# Designing a minibinder against a competence protein

The target is a competence protein from Pseudoneobacillus rhizosphaerae.

Target sequence: MIRLFTVNYYIINLQMVLMMGEYNHYGKLCTRIMELDKTFLVDKEPLAVLNDTINYIDFDLKGAQPETKLIKENVNICPILGNPLHSICAFPSQAYKSDDTIWFNPIHIVKTSAHGRHTLVDLSNGYSIEVHSRLSSFNQKWQNAQFLRRMTTKREKSPFTLIVDQKKKNLLKKDSSGRYNFEIFLRK

Starting binder sequence: MSIRKEYIKELEEQLEELSELIDRKMKKIDSSSSGGDSSSDDDEDDLEFLIFLYDIFEKILKRLEKNE

Predicted starting complex, target first:
């Protein structure tokens, strides 16, 4: 669980906090998944993960509603196009085709705040991430995603946690190579 | 109402909501088409994503209606 690993297939679900492109040590573009309590690579690009999720939902609907219980028994699957009450589980931080886009699950965003010219996003698992976009731009995207999901509640983080985010070890930020420091999520 | 019909109705409502967001974004882009504005590039990226979602939802809706 705390070891770094790579999987061949992933369906976006309610545990996913965010995903982004990350090159593996062979130079192949993979997807870094951050779930509430773990992180790992998927041996596919972010848009391929998204398309697999869309195709999974479409196949299930086409399979004559195997009771389709995308609603109840599949609650751990976060369909981008499933039940409209839970419908969108990923929105991009910038151009959706860009390698630099971070795909956020809006239900796991607790609060946003300015961080210089960038945005600090506080996540429901107690981590924060610095996004290289302006606060107003990020908030508009987040508001659009919430509007499409019709979400009525979300978990908020303690204000004291937010105050410490500038100095805390749980801040994900790009290093000089352009890679986010996900090693802070893993135990060494 | 069957689960399929309920889904179709909800998808139709989401497509309407997406149309509304797309229209607002297009109007914003048109009103700022004086050029050179970096925020207009961000708005065009947003519009592209909203259209991408619309196309996906519309395809799923057509499949659900076809199988009725």
């Amino acid at each position: 669980m705390i070891r770094l690993f790579t999987v061949n297939y992933y369906i976006i679900n309610l545990q996913m906090v965010l995903m982004m492109g990350e090159y593996n040590h062979y130079g192949k573009l993979c997807t870094r998944i951050m779930e509430l309590d773990k992180t790992f690579l998927v041996d596919k690009e972010p848009l391929a993960v998204l398309n697999d999720t869309i195709n999974y939902i479409d196949f299930d609907l086409k399979g004559a509603q195997p009771e389709t219980k995308l609603i109840k028994e599949n609650v751990n699957i976060c369909p981008i196009l499933g039940n409209p009450l839970h419908s969108i589980c990923a929105f991009p931080s910038q151009a959706y085709k860009s390698d630099d886009t971070i795909w956020f699950n809006p239900i796991h965003i607790v609060k946003t705040s300015a961080h210089g010219r960038h945005t600090l996003v506080d996540l429901s698992n107690g981590y924060s991430i610095e996004v290289h976009s302006r606060l107003s731009s990020f908030n508009q995207k987040w508001q659009n995603a919430q509007f499409l999901r019709r979400m009525t509640t979300k978990r908020e983080k303690s204000p004291f946690t937010l105050i410490v985010d500038q100095k805390k070890k749980n801040l994900l930020k790009k290093d000089s190579s352009g890679r986010y420091n996900f090693e802070i999520f893993l135990r060494k | 109402m069957s689960i399929r019909k309920e889904y179709i109705k909800e998808l139709e409502e989401q497509l309407e909501e997406l149309s509304e967001l797309i229209d607002r974004k297009m109007k914003k882009i048109d009103s700022s088409s004086s050029g050179g504005d970096s925020s207009s590039d961000d708005d065009e990226d947003d519009l592209e994503f909203l259209i991408f979602l619309y196309d996906i939802f519309e395809k799923i809706l057509k499949r659900l209606e076809k199988n009725e």

Every structure and every effect on binding described here comes from computation, not from experiment.

## Design 1: Ile3Arg/Leu53Phe

Ile3Arg/Leu53Phe is predicted to impair binding relative to the starting binder, which serves as the template. In binder helix 1, Ile3 only grazes target Thr68 and Ile71, and arginine finds no lasting partner. In helix 2, Phe53 rests against target Ile88 as leucine does. The binder changes position, perhaps to accommodate the ring, but neither replacement can be singled out.

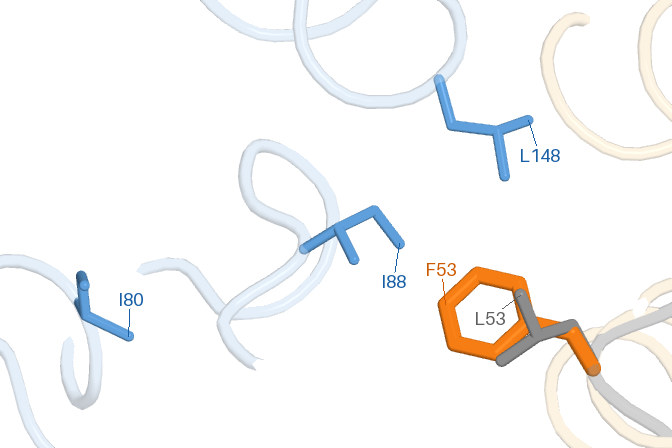
Leu53Phe near target Ile80, Ile88 and Leu148, with the old side chain gray, the new one orange and target residues blue. These views use one predicted model apiece and draw its polar contacts as dashes; the discussion ignores those that don't recur across predictions.

## Design 2: Ile3Val/Leu53Pro

Ile3Val/Leu53Pro underperforms severely in silico, and the binder cannot be placed reliably. Valine is a mild change at a peripheral position. Proline is the likelier cause, since it lacks the backbone NH needed within a helix and displaces the leucine that meets target Ile88.

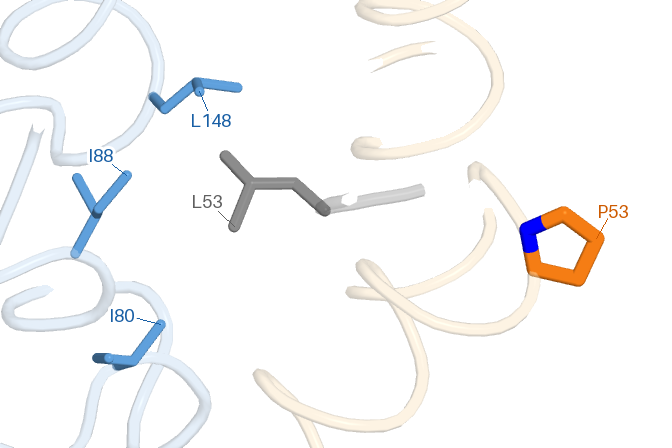
Leu53Pro, laid onto the template's pose, near target Ile80, Ile88 and Leu148.

## Design 3: Arg4Lys/Lys25Arg

Arg4Lys/Lys25Arg is predicted to be damaging. Both replacements keep a positive charge on helix 1. Lys4 loses arginine's faint contact with target Leu61, while Arg25 lies more fully against target Gln140 than lysine does. These small differences do not explain the decline.

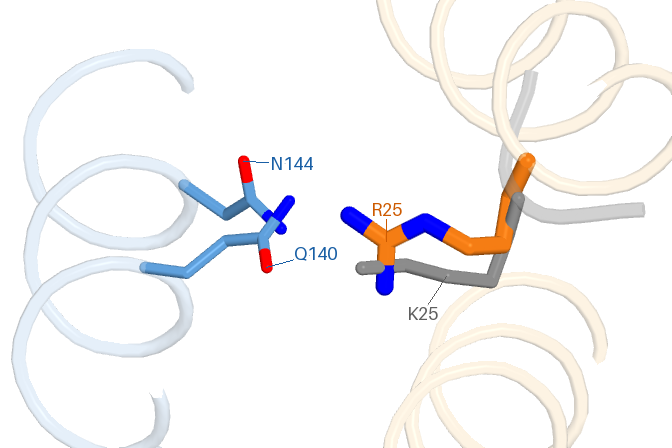
Lys25Arg beside target Gln140 and Asn144.

## Design 4: Gln14Glu/Leu21Ile

Gln14Glu/Leu21Ile underperforms the template in silico. Binder Gln14 hydrogen-bonds to the backbone of target Leu148. Glutamate loses that bond and brings a charge against nonpolar target Leu85. Binder Leu21 spans target Asn144, Phe147 and Leu148, whereas isoleucine, branched closer to the backbone, keeps only Phe147. Either change could contribute.

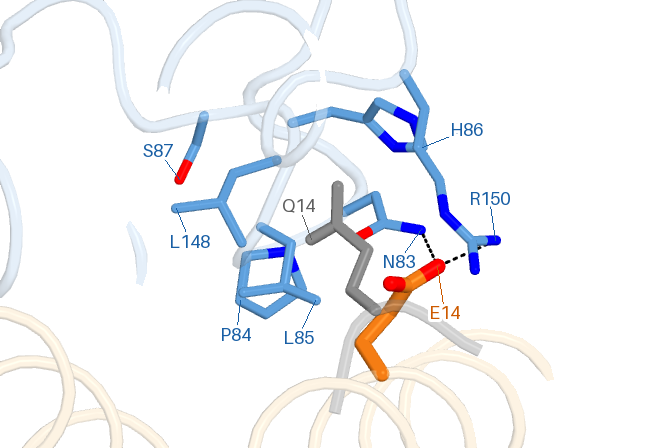
Gln14Glu among target Asn83, Pro84, Leu85, Leu148 and their neighbors.

## Design 5: Glu48Tyr/Phe57Tyr

Glu48Tyr/Phe57Tyr is predicted to impair binding. Binder Glu48 lies against target Tyr96, which Tyr48 only brushes. Tyr57 keeps phenylalanine's contact with target Leu81 and adds a hydrogen bond to its backbone. That bond may not repay the cost of taking a hydroxyl out of water, or the looser fit at position 48 may dominate.

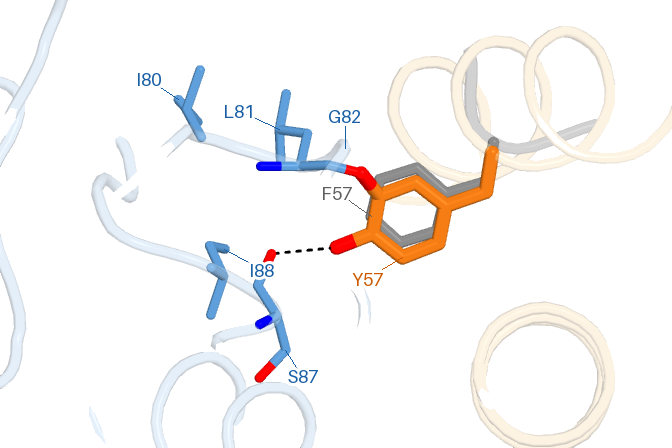
Phe57Tyr near target Ile80, Leu81, Gly82, Ser87 and Ile88.

## Design 6: Leu21Met/Asp45Glu

Leu21Met/Asp45Glu is predicted to be tolerated, without a clear gain, so the template stays. Met21 retains target Asn144 and Leu148 but lets go of Phe147. The longer Glu45 keeps target Ala95, reaches Gln94 and forms a salt bridge with Lys141. Binder Asp42 loses its own bridge to that lysine, so the gains and losses may cancel.

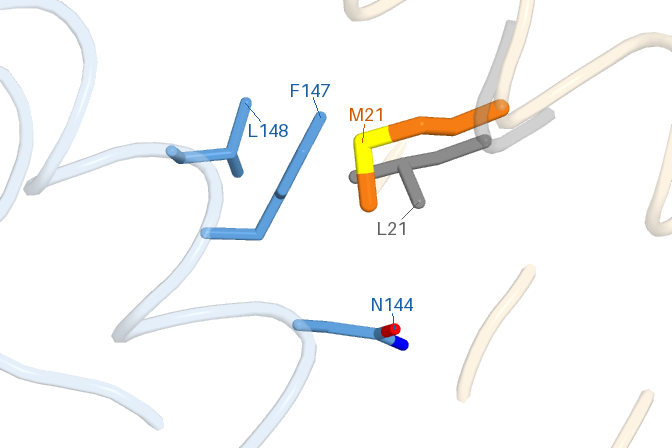
Leu21Met beside target Asn144, Phe147 and Leu148.

## Design 7: Leu21Phe/Phe49Trp

Leu21Phe/Phe49Trp is predicted to improve binding and becomes the template. Binder Phe49 sits among target Phe91, Pro92, Tyr96 and Trp103. Tryptophan trades Phe91 for Leu50 and keeps the rest, plausibly filling this aromatic pocket better. Phe21 lies against target Asn144 and Phe147, giving up Leu148.

The binder also settles differently, with new hydrogen bonds from its Gln14, Lys25 and Ser38 to target Asn83, Asn144 and Arg134, respectively. The credit cannot be divided between the two rings.

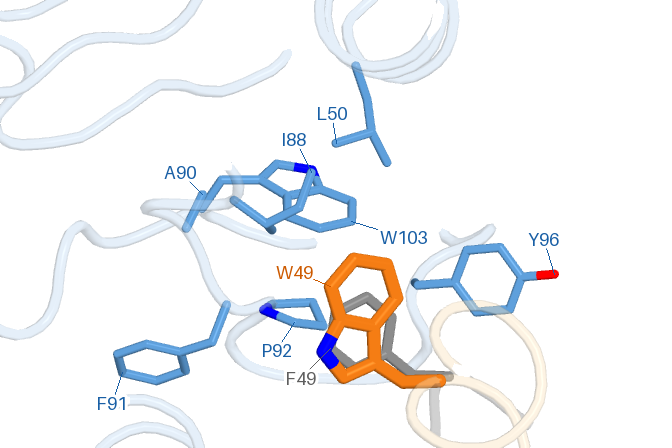
Phe49Trp among target Leu50, Phe91, Pro92, Tyr96, Trp103 and nearby residues.

## Design 8: Glu10Ile/Gln14Leu

Glu10Ile/Gln14Leu outperforms the template in silico, and both replacements are carried forward. Binder Gln14 hydrogen-bonds to target Asn83 and touches Thr152. Leucine forgoes the bond and nestles against target Leu148, Met151 and Thr152, a largely nonpolar patch that probably suits a hydrocarbon side chain. Ile10 meets target Arg155, where glutamate only skims Asn83 and His86.

As the binder moves, its Leu18 regains target Leu148 and its Glu13 forms a salt bridge with target Lys154, which may also help.

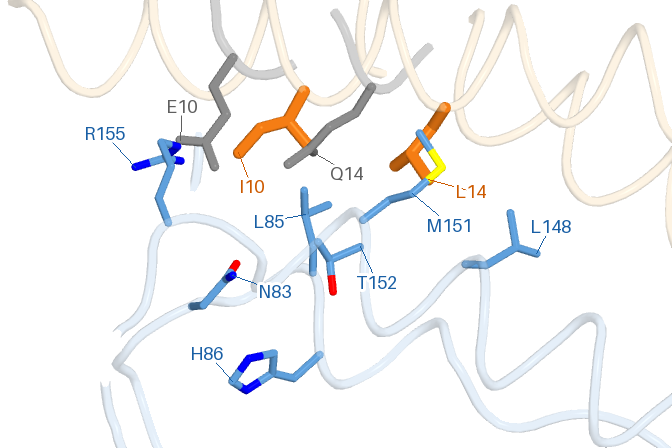
Gln14Leu and Glu10Ile near target Asn83, His86, Leu148, Met151, Thr152 and Arg155.

## Design 9: Asp46Phe/Ile56Leu

Asp46Phe/Ile56Leu is predicted to be severely damaging. Binder Asp46 lies along target Lys141 and pairs with its charge. Phenylalanine leaves the lysine for target Asn144, to which its ring offers no conventional hydrogen bond. Leu56 keeps isoleucine's contact with target Ile54. The binder is displaced, parting its Leu14 from target Leu148. Losing Lys141 is a plausible cause, though Leu56 may contribute.

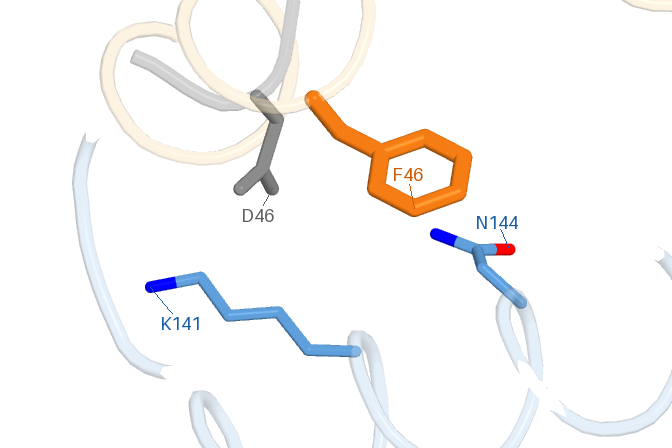
Asp46Phe beside target Lys141 and Asn144.

## Design 10: Arg4Met/Glu13Asp

Arg4Met/Glu13Asp performs about as well as the template in silico and is not kept. Binder Arg4 has no persistent partner, and methionine only grazes target Leu61. The shorter Asp13 loses glutamate's salt bridge with target Lys154 and just brushes Met151, suggesting that this bridge contributes little.

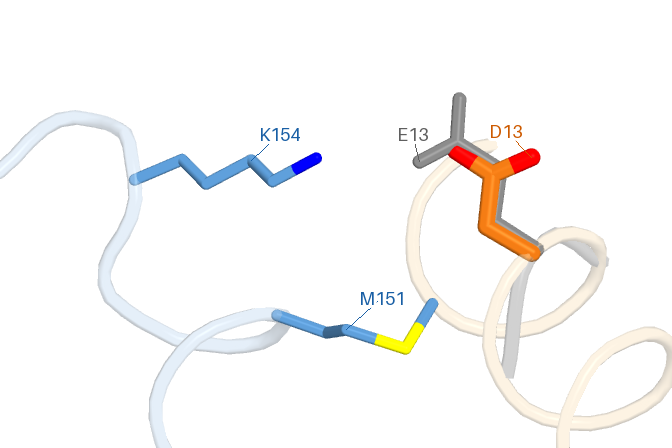
Glu13Asp near target Met151 and Lys154.

## Design 11: Asp46Ser/Arg63Gln

Predicted binding is impaired by Asp46Ser/Arg63Gln. Serine is short and neutral, retaining only a trace of aspartate's contact with target Lys141, and binder Asp42 loses its bridge to that lysine too. Near the end of helix 2, Gln63 gives up arginine's close contact and salt bridge with target Asp58. Weaker engagement of either charged target residue could account for the result.

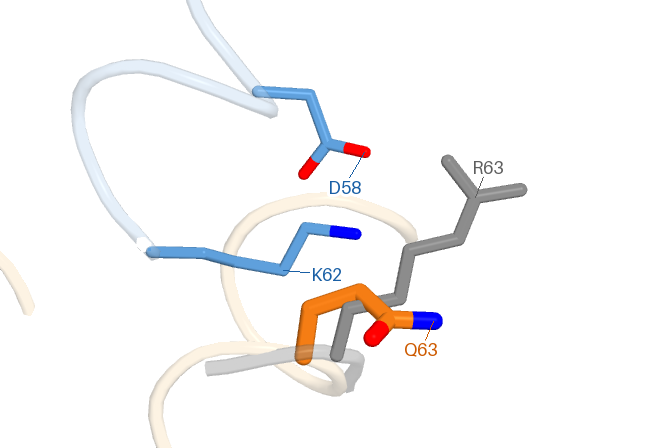
Arg63Gln beside target Asp58 and Lys62.

## Design 12: Asp42Glu/Asp46Tyr

Asp42Glu/Asp46Tyr is predicted to be advantageous and becomes the template. Binder Asp42 hydrogen-bonds to target Ser137 and forms a salt bridge with Lys141. Glutamate keeps the bridge, rests against Ser137 and reaches farther, hydrogen-bonding to target Ser133 and the backbone of Arg134.

Tyr46 gives up aspartate's charge but stays against target Lys141 and adds a hydrogen bond to Asn144. Phe46 and Ser46 both lose most or all of the lysine contact, so that contact may matter more than charge at position 46. Tyrosine's benefit cannot be separated from that of Glu42, however.

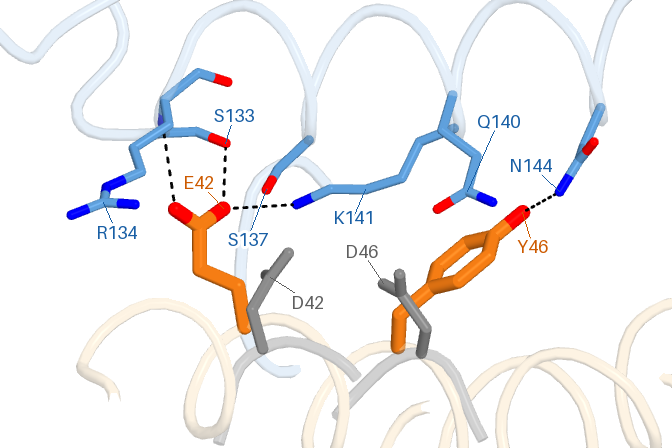
Asp42Glu and Asp46Tyr near target Ser133, Arg134, Ser137, Gln140, Lys141 and Asn144.

## Design 13: Tyr7Val/Glu17Ala

Tyr7Val/Glu17Ala is predicted to leave binding essentially unchanged, and the template stands. Val7 keeps target Leu61 but loses tyrosine's contact with Pro84 and its hydrogen bond to the Gly82 backbone. Ala17 touches target Phe147 and Met151 as glutamate does, so the acid group seems dispensable. Binder Phe21 picks up target Phe147, perhaps offsetting the losses.

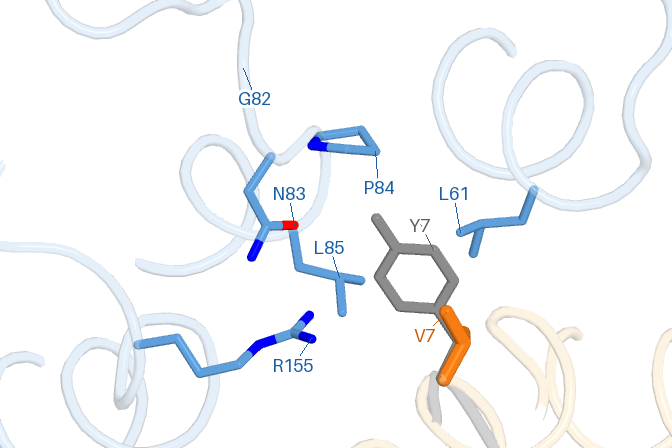
Tyr7Val near target Leu61, Gly82, Pro84 and neighboring residues.

## Design 14: Ser38Gly/Trp49Arg

Ser38Gly/Trp49Arg is predicted to impair binding drastically, and no dependable arrangement of the complex emerges. Glycine removes the side chain of binder Ser38, which hydrogen-bonds to target Arg134. Arginine substitutes a flexible, charged chain for the ring held by target Leu50, Pro92, Tyr96 and Trp103. That mismatch is the likelier cause, although it is not tested alone.

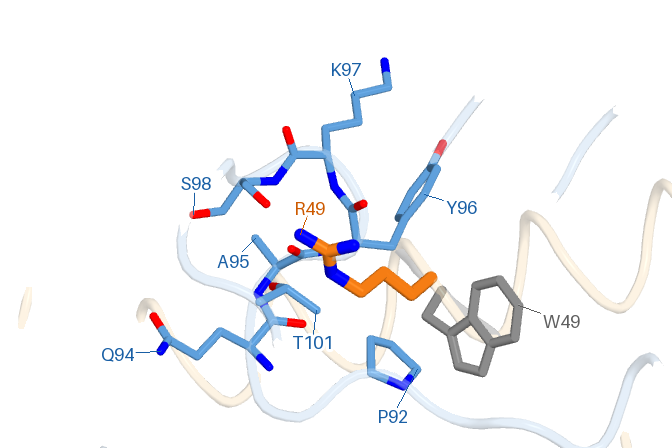
Trp49Arg, laid onto the template's pose, near target Pro92, Gln94, Ala95 and Tyr96.

## Design 15: Leu11Ala/Phe52Trp

Leu11Ala/Phe52Trp underperforms in silico and is set aside. Binder Leu11 rests against target Leu85, a contact that the small alanine cannot sustain. Trp52 keeps phenylalanine's contacts with target Ile54 and Tyr96 and adds Leu50. The lost leucine contact may outweigh this gain, or the larger ring may fit less comfortably.

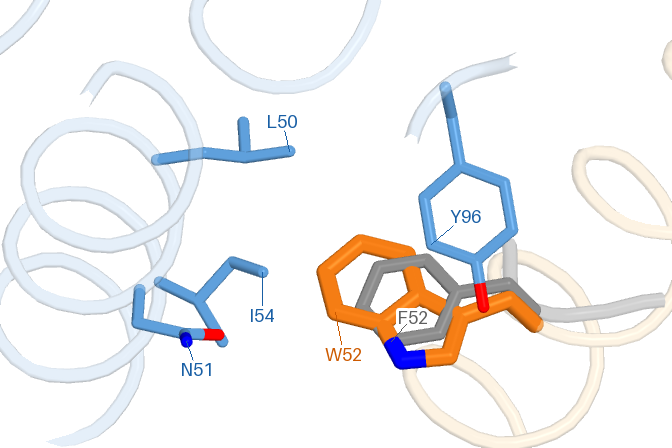
Phe52Trp among target Leu50, Asn51, Ile54 and Tyr96.

## The resulting binder

Design 12 is the best overall. It carries Glu10Ile/Gln14Leu/Leu21Phe/Asp42Glu/Asp46Tyr/Phe49Trp and far outperforms the starting binder in silico, with a confidently modelled interface.

Final binder sequence: MSIRKEYIKILEELLEELSEFIDRKMKKIDSSSSGGDSSSDEDEDYLEWLIFLYDIFEKILKRLEKNE

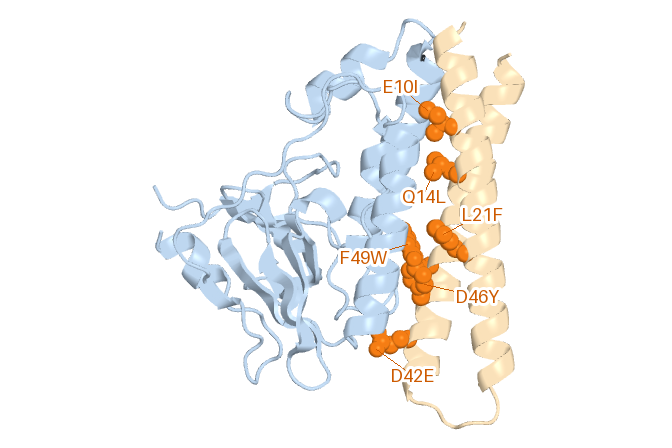
The final complex, with the target pale blue, the binder pale orange and side chains that differ from the start shown as orange spheres.

## What the target wants from a binder

Because replacements come in pairs, the preferences at individual positions are inferences. On binder helix 2, the predictions favor a large aromatic at 49, with tryptophan in the pocket formed by target Leu50, Pro92, Tyr96 and Trp103. Nonpolar Phe52, Ile56, Phe57 and Leu64 extend the interface over target Ile54, Ile88 and Leu61.

On helix 1, they favor leucines at 11, 14 and 18, facing target Leu85, Leu148 and Met151, and phenylalanine at 21, against target Asn144 and Leu148. Positions 4, 7, 13 and 17 appear more permissive.

The favored polar residues combine reach with suitable chemistry: Glu42 for target Ser133, Arg134 and Lys141, Tyr46 for target Lys141 and Asn144, and Arg63 for target Asp58.

The predictions argue against proline within helix 2, a charge at binder position 14 or 49, a small side chain at 11, and replacements at 46 that withdraw from target Lys141. Extra bulk or an added hydrogen bond alone does not ensure better predicted binding.